Biochemist: What is the target, and how does the starting design sit on it?

Structural biologist: The target is an ArsR/SmtB family transcription factor from Aquimonas, possibly just one domain, and the binder is a nanobody. Every structure and change in binding here is computed, not measured.

Biochemist: The target sequence is: MQSDLALRRLAALAQPTRLALFRRLLRRGSEGVSASWLMAEFGIGGTALSFHLKALLRAGLIDGVSSPDGPRYRAQPRALGELLEAIAAECCIEAERGCDLDRRSNPPTTATLAVPLRTQEPLHAPA

The starting nanobody is: QVQLVESGGGLVQAGGSLRLSCAASGSISSDYIMGWYRQAPGKQRELVATIDDDGVTLYADSVKGRFTISRDNAKNTVYLQMNSLKPEDTAVYYCRHLDLGGFDLKDYWGQGTQVTVSS

Modelled complex:
């Protein structure tokens, strides 16, 4: 993956509304959903939605298709996987830490965490 | 309105090379994504490669390292250099222009060009 594409994908997801849109589109599957459905579901106007969808489209995280009833939008799940692989590959080039993504099925031992978890990315987001 | 004309398809031996061209004409927005999709008989149309107005490229895993997408802004033309061709690359290749300049999503498709890779 080119650095420019990886940065664009990270920037596109680093916004609360776009992250929520992307996650919802992942759940909706390959048939996708309409712009009007997204406006209703998220309680946002068409101009704001269009702005967010374009950022996701340019990042290749979603695709849009024309239909008689207007465009439909769907997630590209491979795009997220490719981003994660690209980040891990650069880590593995220098580090002696294993960067094998398959080993991520075993969460790191959090017992080594200082009582305040100040710097490690909180992997246990609230559900 | 955007019109797309593909060229450069044909029959080639496995391991060979082809270069596809897609010339865009009409009202071309400064905010777009152009690229190539392909469809083999009985299969769904799949992404091959895209390039946007900033020059950011995206490739399908199956073509990474073998195909290169590029553009000539003066000619509003996008190219797909296809090297190390395999029989699995046999498909109709479609150029797509996704216009991001307006409120609504607008995409345009070429008529397609056949690429056939013989073993």
């Amino acid at each position: 993956m080119q650095s420019d594409l990886a940065l664009r994908r990270l920037a596109a997801l680093a916004q609360p509304t776009r992250l929520a849109l992307f996650r919802r589109l992942l759940r909706r599957g390959s048939e996708g959903v309409s712009a009007s459905w997204l406006m209703a579901e998220f309680g946002i106007g068409g101009t704001a939605l269009s702005f967010h969808l374009k950022a996701l489209l340019r990042a290749g995280l979603i695709d849009g298709v024309s239909s008689p009833d207007g465009p439909r939008y769907r997630a590209q799940p491979r795009a997220l996987g490719e981003l994660l692989e690209a980040i891990a590959a650069e880590c593995c080039i220098e580090a002696e830490r294993g960067c094998d993504l398959d080993r991520r099925s075993n969460p790191p031992t959090t017992a080594t965490l200082a009582v305040p978890l100040r710097t490690q990315e909180p992997l246990h987001a609230p559900a | 309105q955007v019109q797309l004309v593909e060229s450069g398809g044909g029959l080639v031996q496995a391991g060979g090379s082809l270069r596809l061209s897609c010339a865009a004409s009409g009202s071309i927005s400064s905010d777009y994504i152009m690229g190539w999709y392909r469809q083999a008989p009985g299969k769904q149309r799949e992404l091959v490669a895209t390039i946007d107005d900033d020059g950011v490229t995206l490739y399908a895993d199956s073509v990474k390292g073998r195909f290169t997408i590029s553009r000539d802004n003066a000619k509003n033309t996008v190219y797909l250099q296809m090297n190390s061709l395999k029989p699995e690359d046999t498909a109709v290749y479609y150029c797509r222009h996704l216009d991001l300049g307006g409120f609504d999503l607008k995409d345009y498709w070429g008529q397609g060009t056949q690429v056939t890779v013989s073993s």

Numbering each chain sequentially, with no antibody scheme, which residues meet?

Structural biologist: Binder D31 in CDR1 and D52 and D53 in CDR2 form salt bridges with target R58, while D52 and D54 pair with target R8. In CDR3, F103 lies against a target helix at G46, T47 and S50, and R96, L105 and D107 reach the target's strands.

Biochemist: Step 1 changes D to Y at position 31 and F to D at position 103. What happens?

Structural biologist: It is a predicted gain and becomes the reference, the design that further edits build on. Binder 31 trades its salt bridge with target R58 for packing against S50 and K54, while D103 only grazes the target. The pose shifts, bringing binder D53 and D54 to target K54. Neither edit can be credited alone.

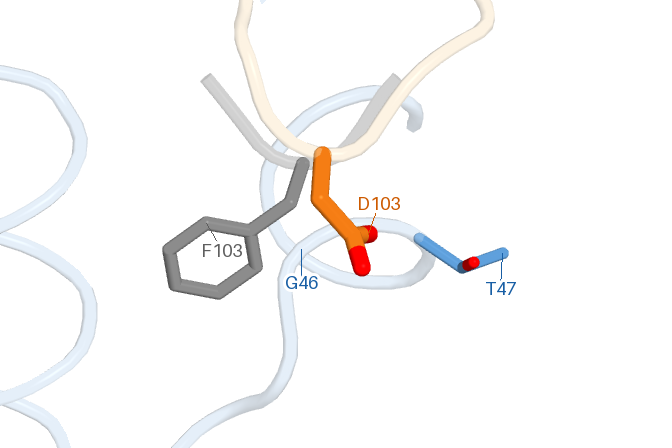
F to D at position 103 near target G46 and T47, old binder overlaid on the new pose, with the old side chain gray, the new orange and the target blue. In every panel, a dashed line is a polar contact in that particular model; only those that persist from model to model count as bonds in the text.

Biochemist: Step 2 tries I to M at position 33, L to V at 100 and D to Y at 107.

Structural biologist: That scores far below the reference. All three keep a partner: 33 still touches target L57, and 100 and 107 still hydrogen-bond to target S50 and S66. Binder 100 and D52 stop packing against target K54, but the contacts hardly explain so large a drop.

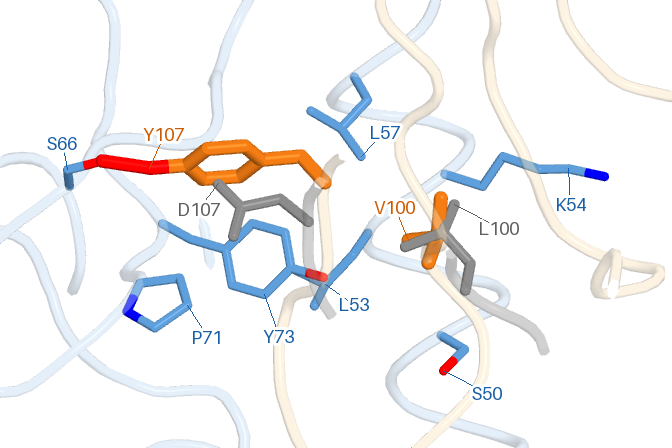
L to V at position 100 and D to Y at 107, with target S50, K54, L57, S66 and P71.

Biochemist: And step 3, with I to L at position 33, L to D at 58 and L to R at 98?

Structural biologist: A large predicted loss, with no reliable placement of the binder. The original side chains made nonpolar contacts: 33 with target L57, 58 with L5 and G60, and 98 with P71. Putting charges into two such spots is a plausible cause.

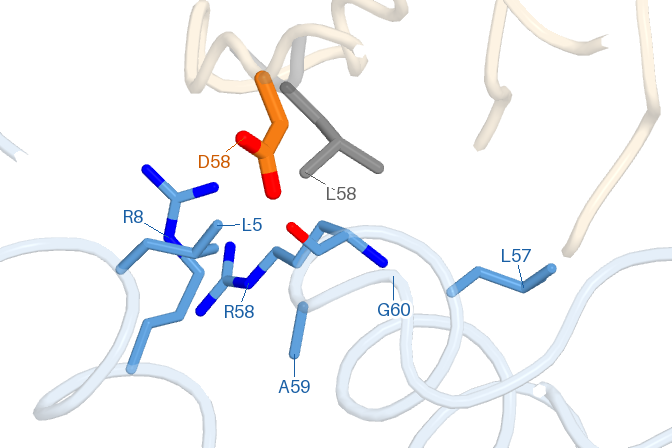
L to D at position 58, overlaid on the earlier pose near target L5 and G60.

Biochemist: Step 4 is Y to F at position 31.

Structural biologist: It is predicted to be tolerated, scoring about level, so the reference stays. The ring still rests on target S50 and K54 and adds F51, suggesting that the hydroxyl contributes little.

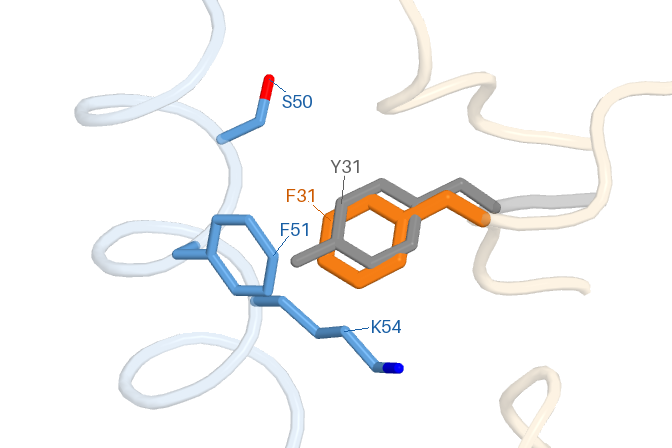
Y to F at position 31, beside target S50, F51 and K54.

Biochemist: What about step 5, D to F at position 103?

Structural biologist: Restoring phenylalanine is computed to be strongly unfavorable. Binder D103 only brushes target M39, G46 and T47, yet the variant finds no dependable pose. Aspartate is clearly preferred in this background, though those slight contacts don't say why.

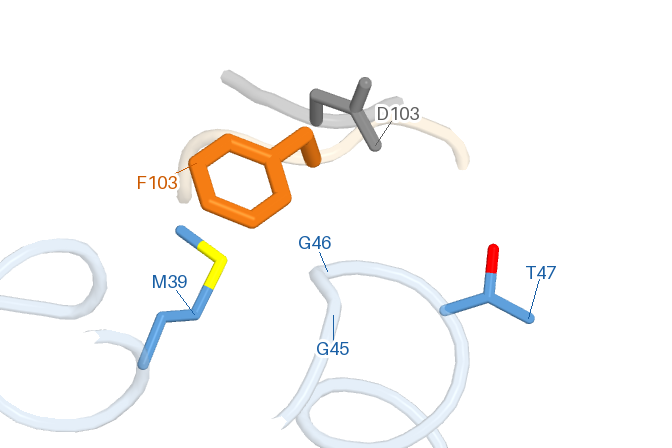
D to F at position 103, overlaid on the earlier pose near target M39, G46 and T47.

Biochemist: Step 6 pairs D to F at position 103 with L to I at 58.

Structural biologist: It also scores far below the reference, and its pose is uncertain. Binder L58 had touched target L5 and G60, but the phenylalanine alone produces such a loss, so we learn little about isoleucine.

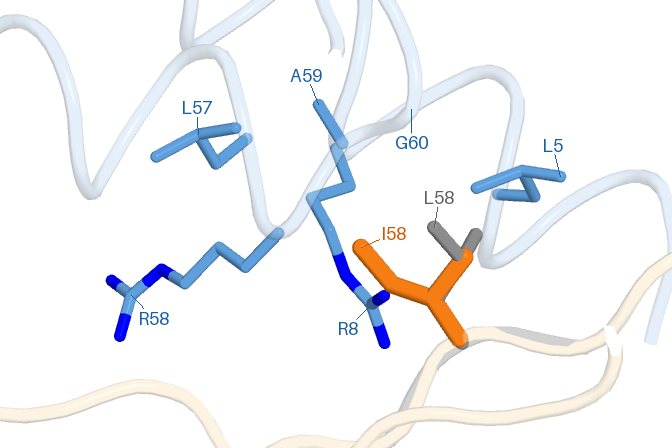
L to I at position 58, overlaid on the earlier pose near target L5 and G60.

Biochemist: Step 7 changes L to F at position 105, in CDR3.

Structural biologist: This is predicted to bind more tightly and becomes the reference. Leucine reached only target A35, whereas phenylalanine also meets G46, L49, S50 and L53. The larger ring probably fills space along that helical surface.

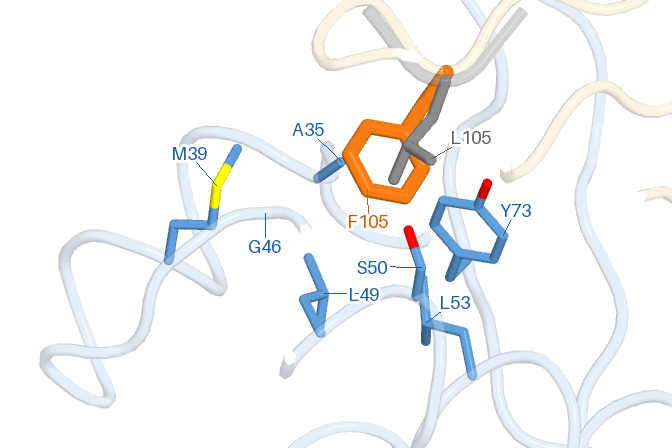
L to F at position 105, among target A35, G46, L49, S50 and L53.

Biochemist: How does step 8 fare, D to S at position 52?

Structural biologist: It is predicted to be very damaging. Aspartate paired with target R58 and lay against K54; serine instead hydrogen-bonds to target R8. Binder Y31 also loses its packing. The negative charge likely helps anchor the binder on this basic helix.

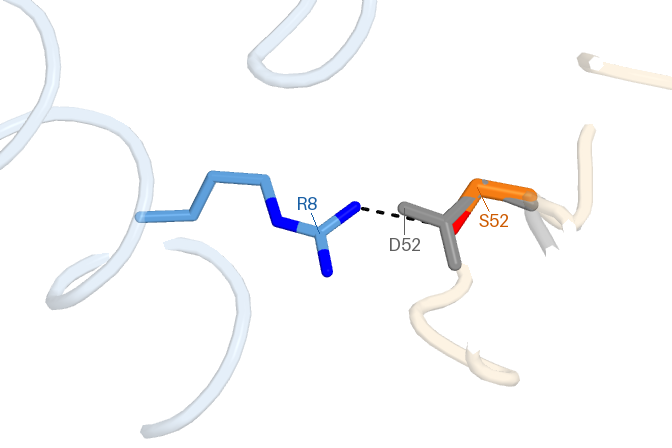
D to S at position 52 near target R8, old binder overlaid on the new pose.

Biochemist: Step 9 combines Y to D at position 31, L to I at 58 and D to E at 107.

Structural biologist: The combination is computed to be favorable, and all three edits carry forward. The pose shifts again: binder D31 and D53 regain target R58, D52 regains R8, and the salt bridges to target K54 go. Binder I58 keeps target L5, and E107 keeps S66. Rebuilding the acidic cluster may help, but no edit is isolated.

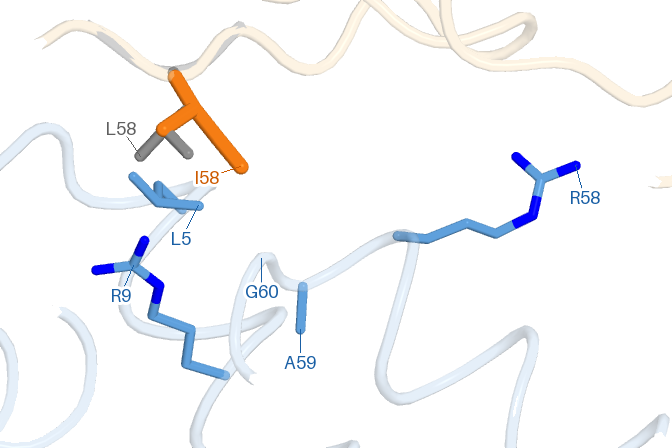
L to I at position 58 near target L5 and G60, old binder overlaid on the new pose.

Biochemist: Step 10 is D to E at position 53.

Structural biologist: Predicted binding is essentially unchanged, and D53 stays. Either acid pairs with target R58, so an extra methylene seems easily accommodated.

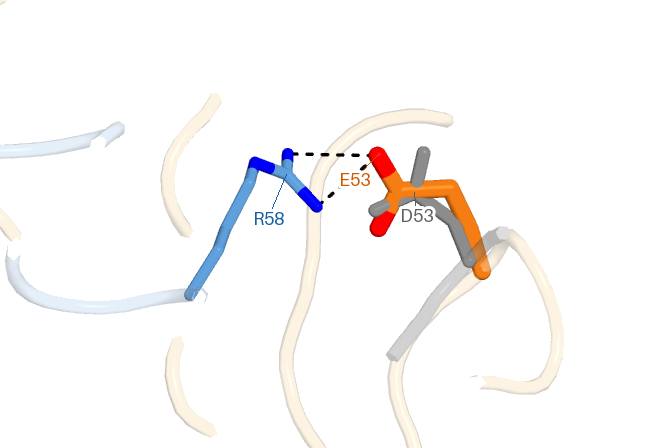
D to E at position 53, beside target R58.

Biochemist: And step 11, D to N at position 53 with F to T at 105?

Structural biologist: That is predicted to bind much more weakly. The salt bridge to target R58 becomes a neutral hydrogen bond. In the current pose, binder F105 covers target G64, V65, P71 and Y73; threonine keeps only Y73, and binder D104 loses its hydrogen bond there. Lost charge, lost packing or both could be responsible.

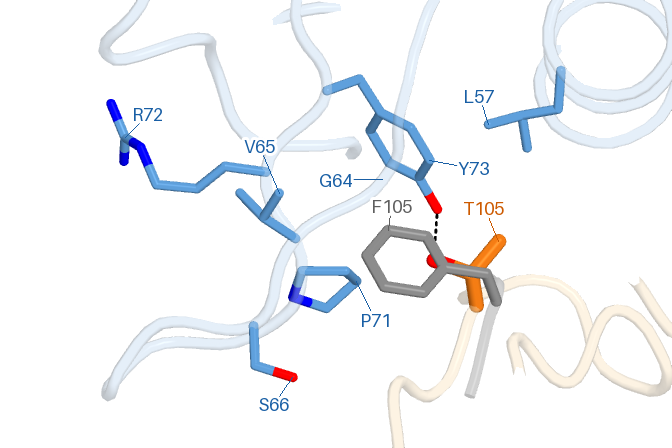
F to T at position 105, with target G64, V65, P71 and Y73.

Biochemist: Step 12 makes Y to S at position 32, D to F at 103 and F to M at 105.

Structural biologist: It scores below the reference. Binder 32 loses a faint contact with target R58, while 103 keeps its backbone hydrogen bond to target S50. Methionine covers the same residues as F105, but the hydrogen bonds from binder 105 and D104 to target Y73 disappear, which may contribute.

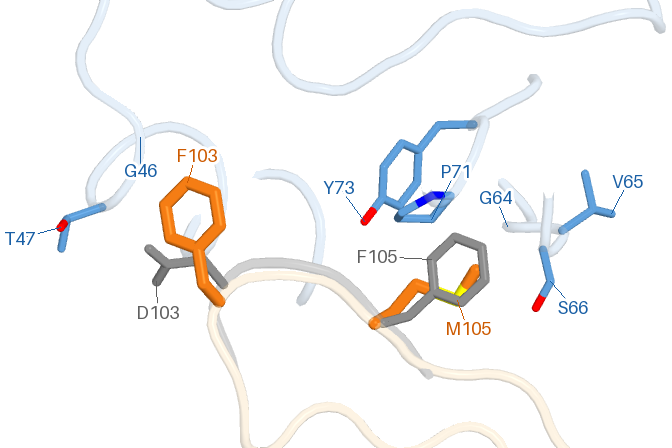
F to M at position 105 and D to F at 103, with target G46, G64, P71 and Y73.

Biochemist: What comes of step 13, I to L at position 58 and E to A at 107?

Structural biologist: A predicted loss. Binder 58 moves from target L5 to G60, and alanine cannot keep the side-chain hydrogen bond to target S66. Binder G102 and D104 lose hydrogen bonds too. New contacts, including binder K64 with target E82, apparently don't compensate.

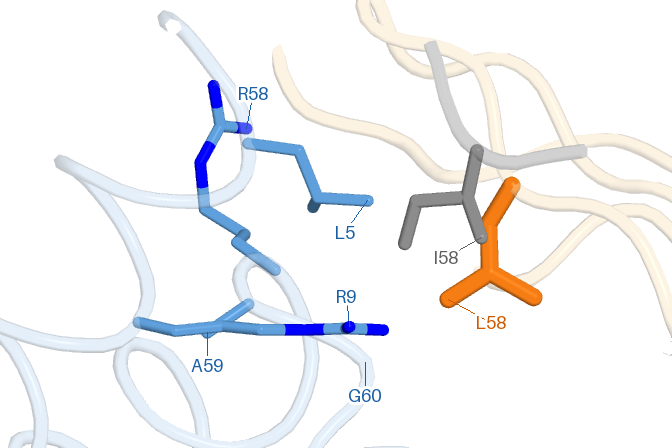
I to L at position 58, near target L5 and G60.

Biochemist: Step 14 brings I to H at position 58, L to W at 100 and E to F at 107.

Structural biologist: Together they are computed to be highly unfavorable, and no trustworthy pose emerges. The old residues met target L5, K54 and R58, and S66, respectively. The rings may crowd those sites, but that is conjecture.

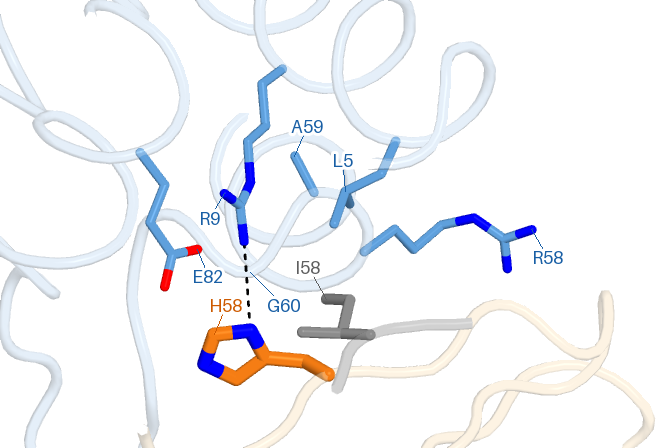
I to H at position 58, with target L5, R9 and G60.

Biochemist: Step 15 changes V to R at position 56, in CDR2, and D to L at 103.

Structural biologist: The pair is predicted to be advantageous and becomes the reference. Binder R56 lies against target R8 despite their like charges, and binder T57 gains a backbone hydrogen bond to it. Meanwhile, 56 leaves target L5, and binder D52 and D54 lose their salt bridges to R8. L103 retains the backbone bond to target S50. Either edit could drive the gain.

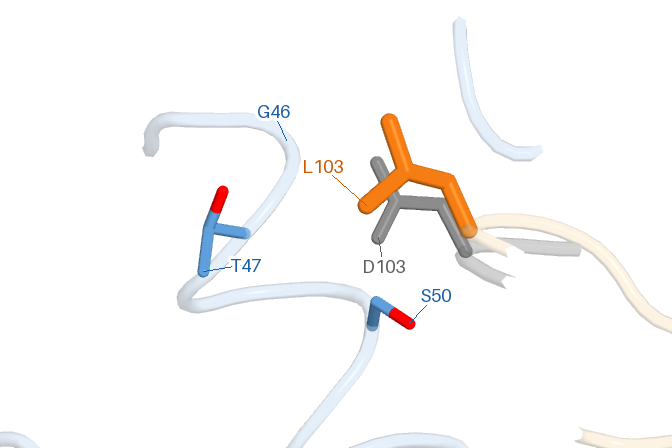
D to L at position 103, beside target G46, T47 and S50.

Biochemist: Step 16 tries Y to W at position 32 and D to K at 52.

Structural biologist: The predicted loss is large. Lysine puts a positive charge beside target R58, where aspartate made a salt bridge, and binder D53 and L100 lose their contacts with that arginine too. W32 makes no lasting contact. Repulsion is the likely cause, consistent with serine's result at 52.

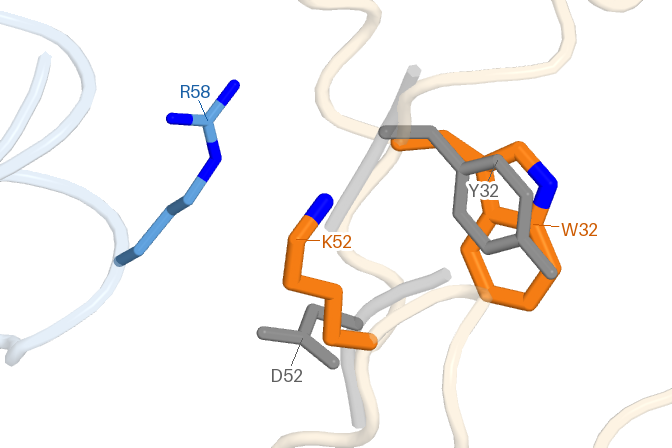
D to K at position 52 and Y to W at 32, with target R58.

Biochemist: And step 17, T to V at position 57 with L to Y at 103?

Structural biologist: It scores about the same, leaving the reference in place. Both backbone hydrogen bonds survive, to target R8 and S50, as neither needs a particular side chain. Tyrosine adds packing and a hydrogen bond with target T47, without evident net benefit.

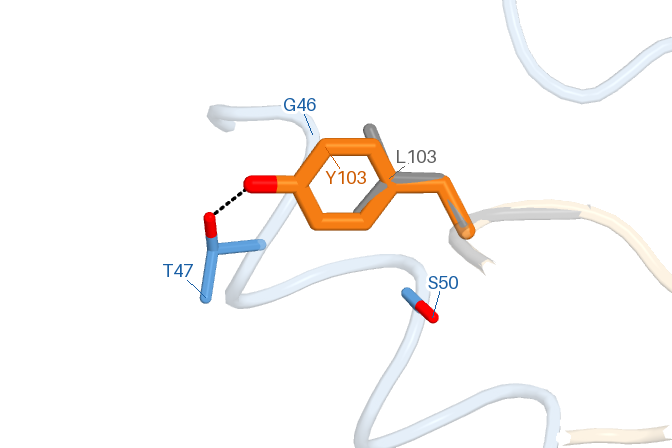
L to Y at position 103, beside target G46, T47 and S50.

Biochemist: Step 18 is D to P at position 53 and L to D at 103.

Structural biologist: It is predicted to bind more weakly. Proline gives up the salt bridge to target R58, and binder L100 also loses contact there. D103 keeps the backbone bond to target S50. That points toward proline, although the edits aren't separated.

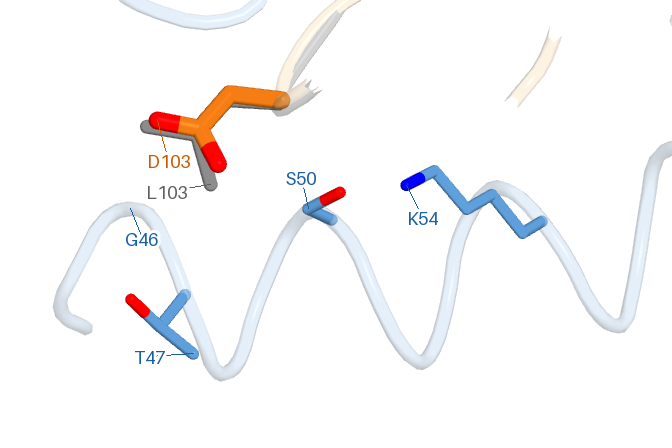
L to D at position 103, with target G46, T47, S50 and K54.

Biochemist: Which design is best overall?

Structural biologist: The one from step 15, which scores far above the start and has a confidently predicted interface. It carries V to R at position 56, L to I at 58, F to L at 103, L to F at 105 and D to E at 107.

Its sequence is: QVQLVESGGGLVQAGGSLRLSCAASGSISSDYIMGWYRQAPGKQRELVATIDDDGRTIYADSVKGRFTISRDNAKNTVYLQMNSLKPEDTAVYYCRHLDLGGLDFKEYWGQGTQVTVSS

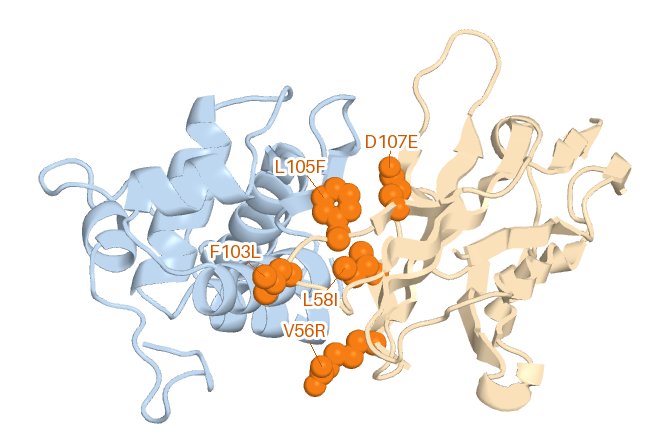
The final complex, with the target pale blue, the binder pale orange and side chains that differ from the start as orange spheres.

Biochemist: So what does this target want from a binder?

Structural biologist: The predictions favor acids at binder 31, 52 and 53 around target R58, with the clearest evidence at 52, and glutamate tolerated at 53. Aliphatic side chains at binder 33, 58 and 100 supply packing against the target's helices.

On the target's strands, they favor phenylalanine at binder 105 against target P71 and Y73, and an acid at binder 107 hydrogen-bonding to target S66. Binder R96 pairs with target D63, though no edit tests it. Binder 57 and 103 bond through their backbones and appear more permissive in the final pose.

The predictions argue against removing or reversing the charge at 52, and against phenylalanine at 103, at least in the earlier pose. With less certainty, because the edits came in groups, they also disfavor neutralizing 53, shrinking 105, and putting charges or bulky rings into the aliphatic contacts.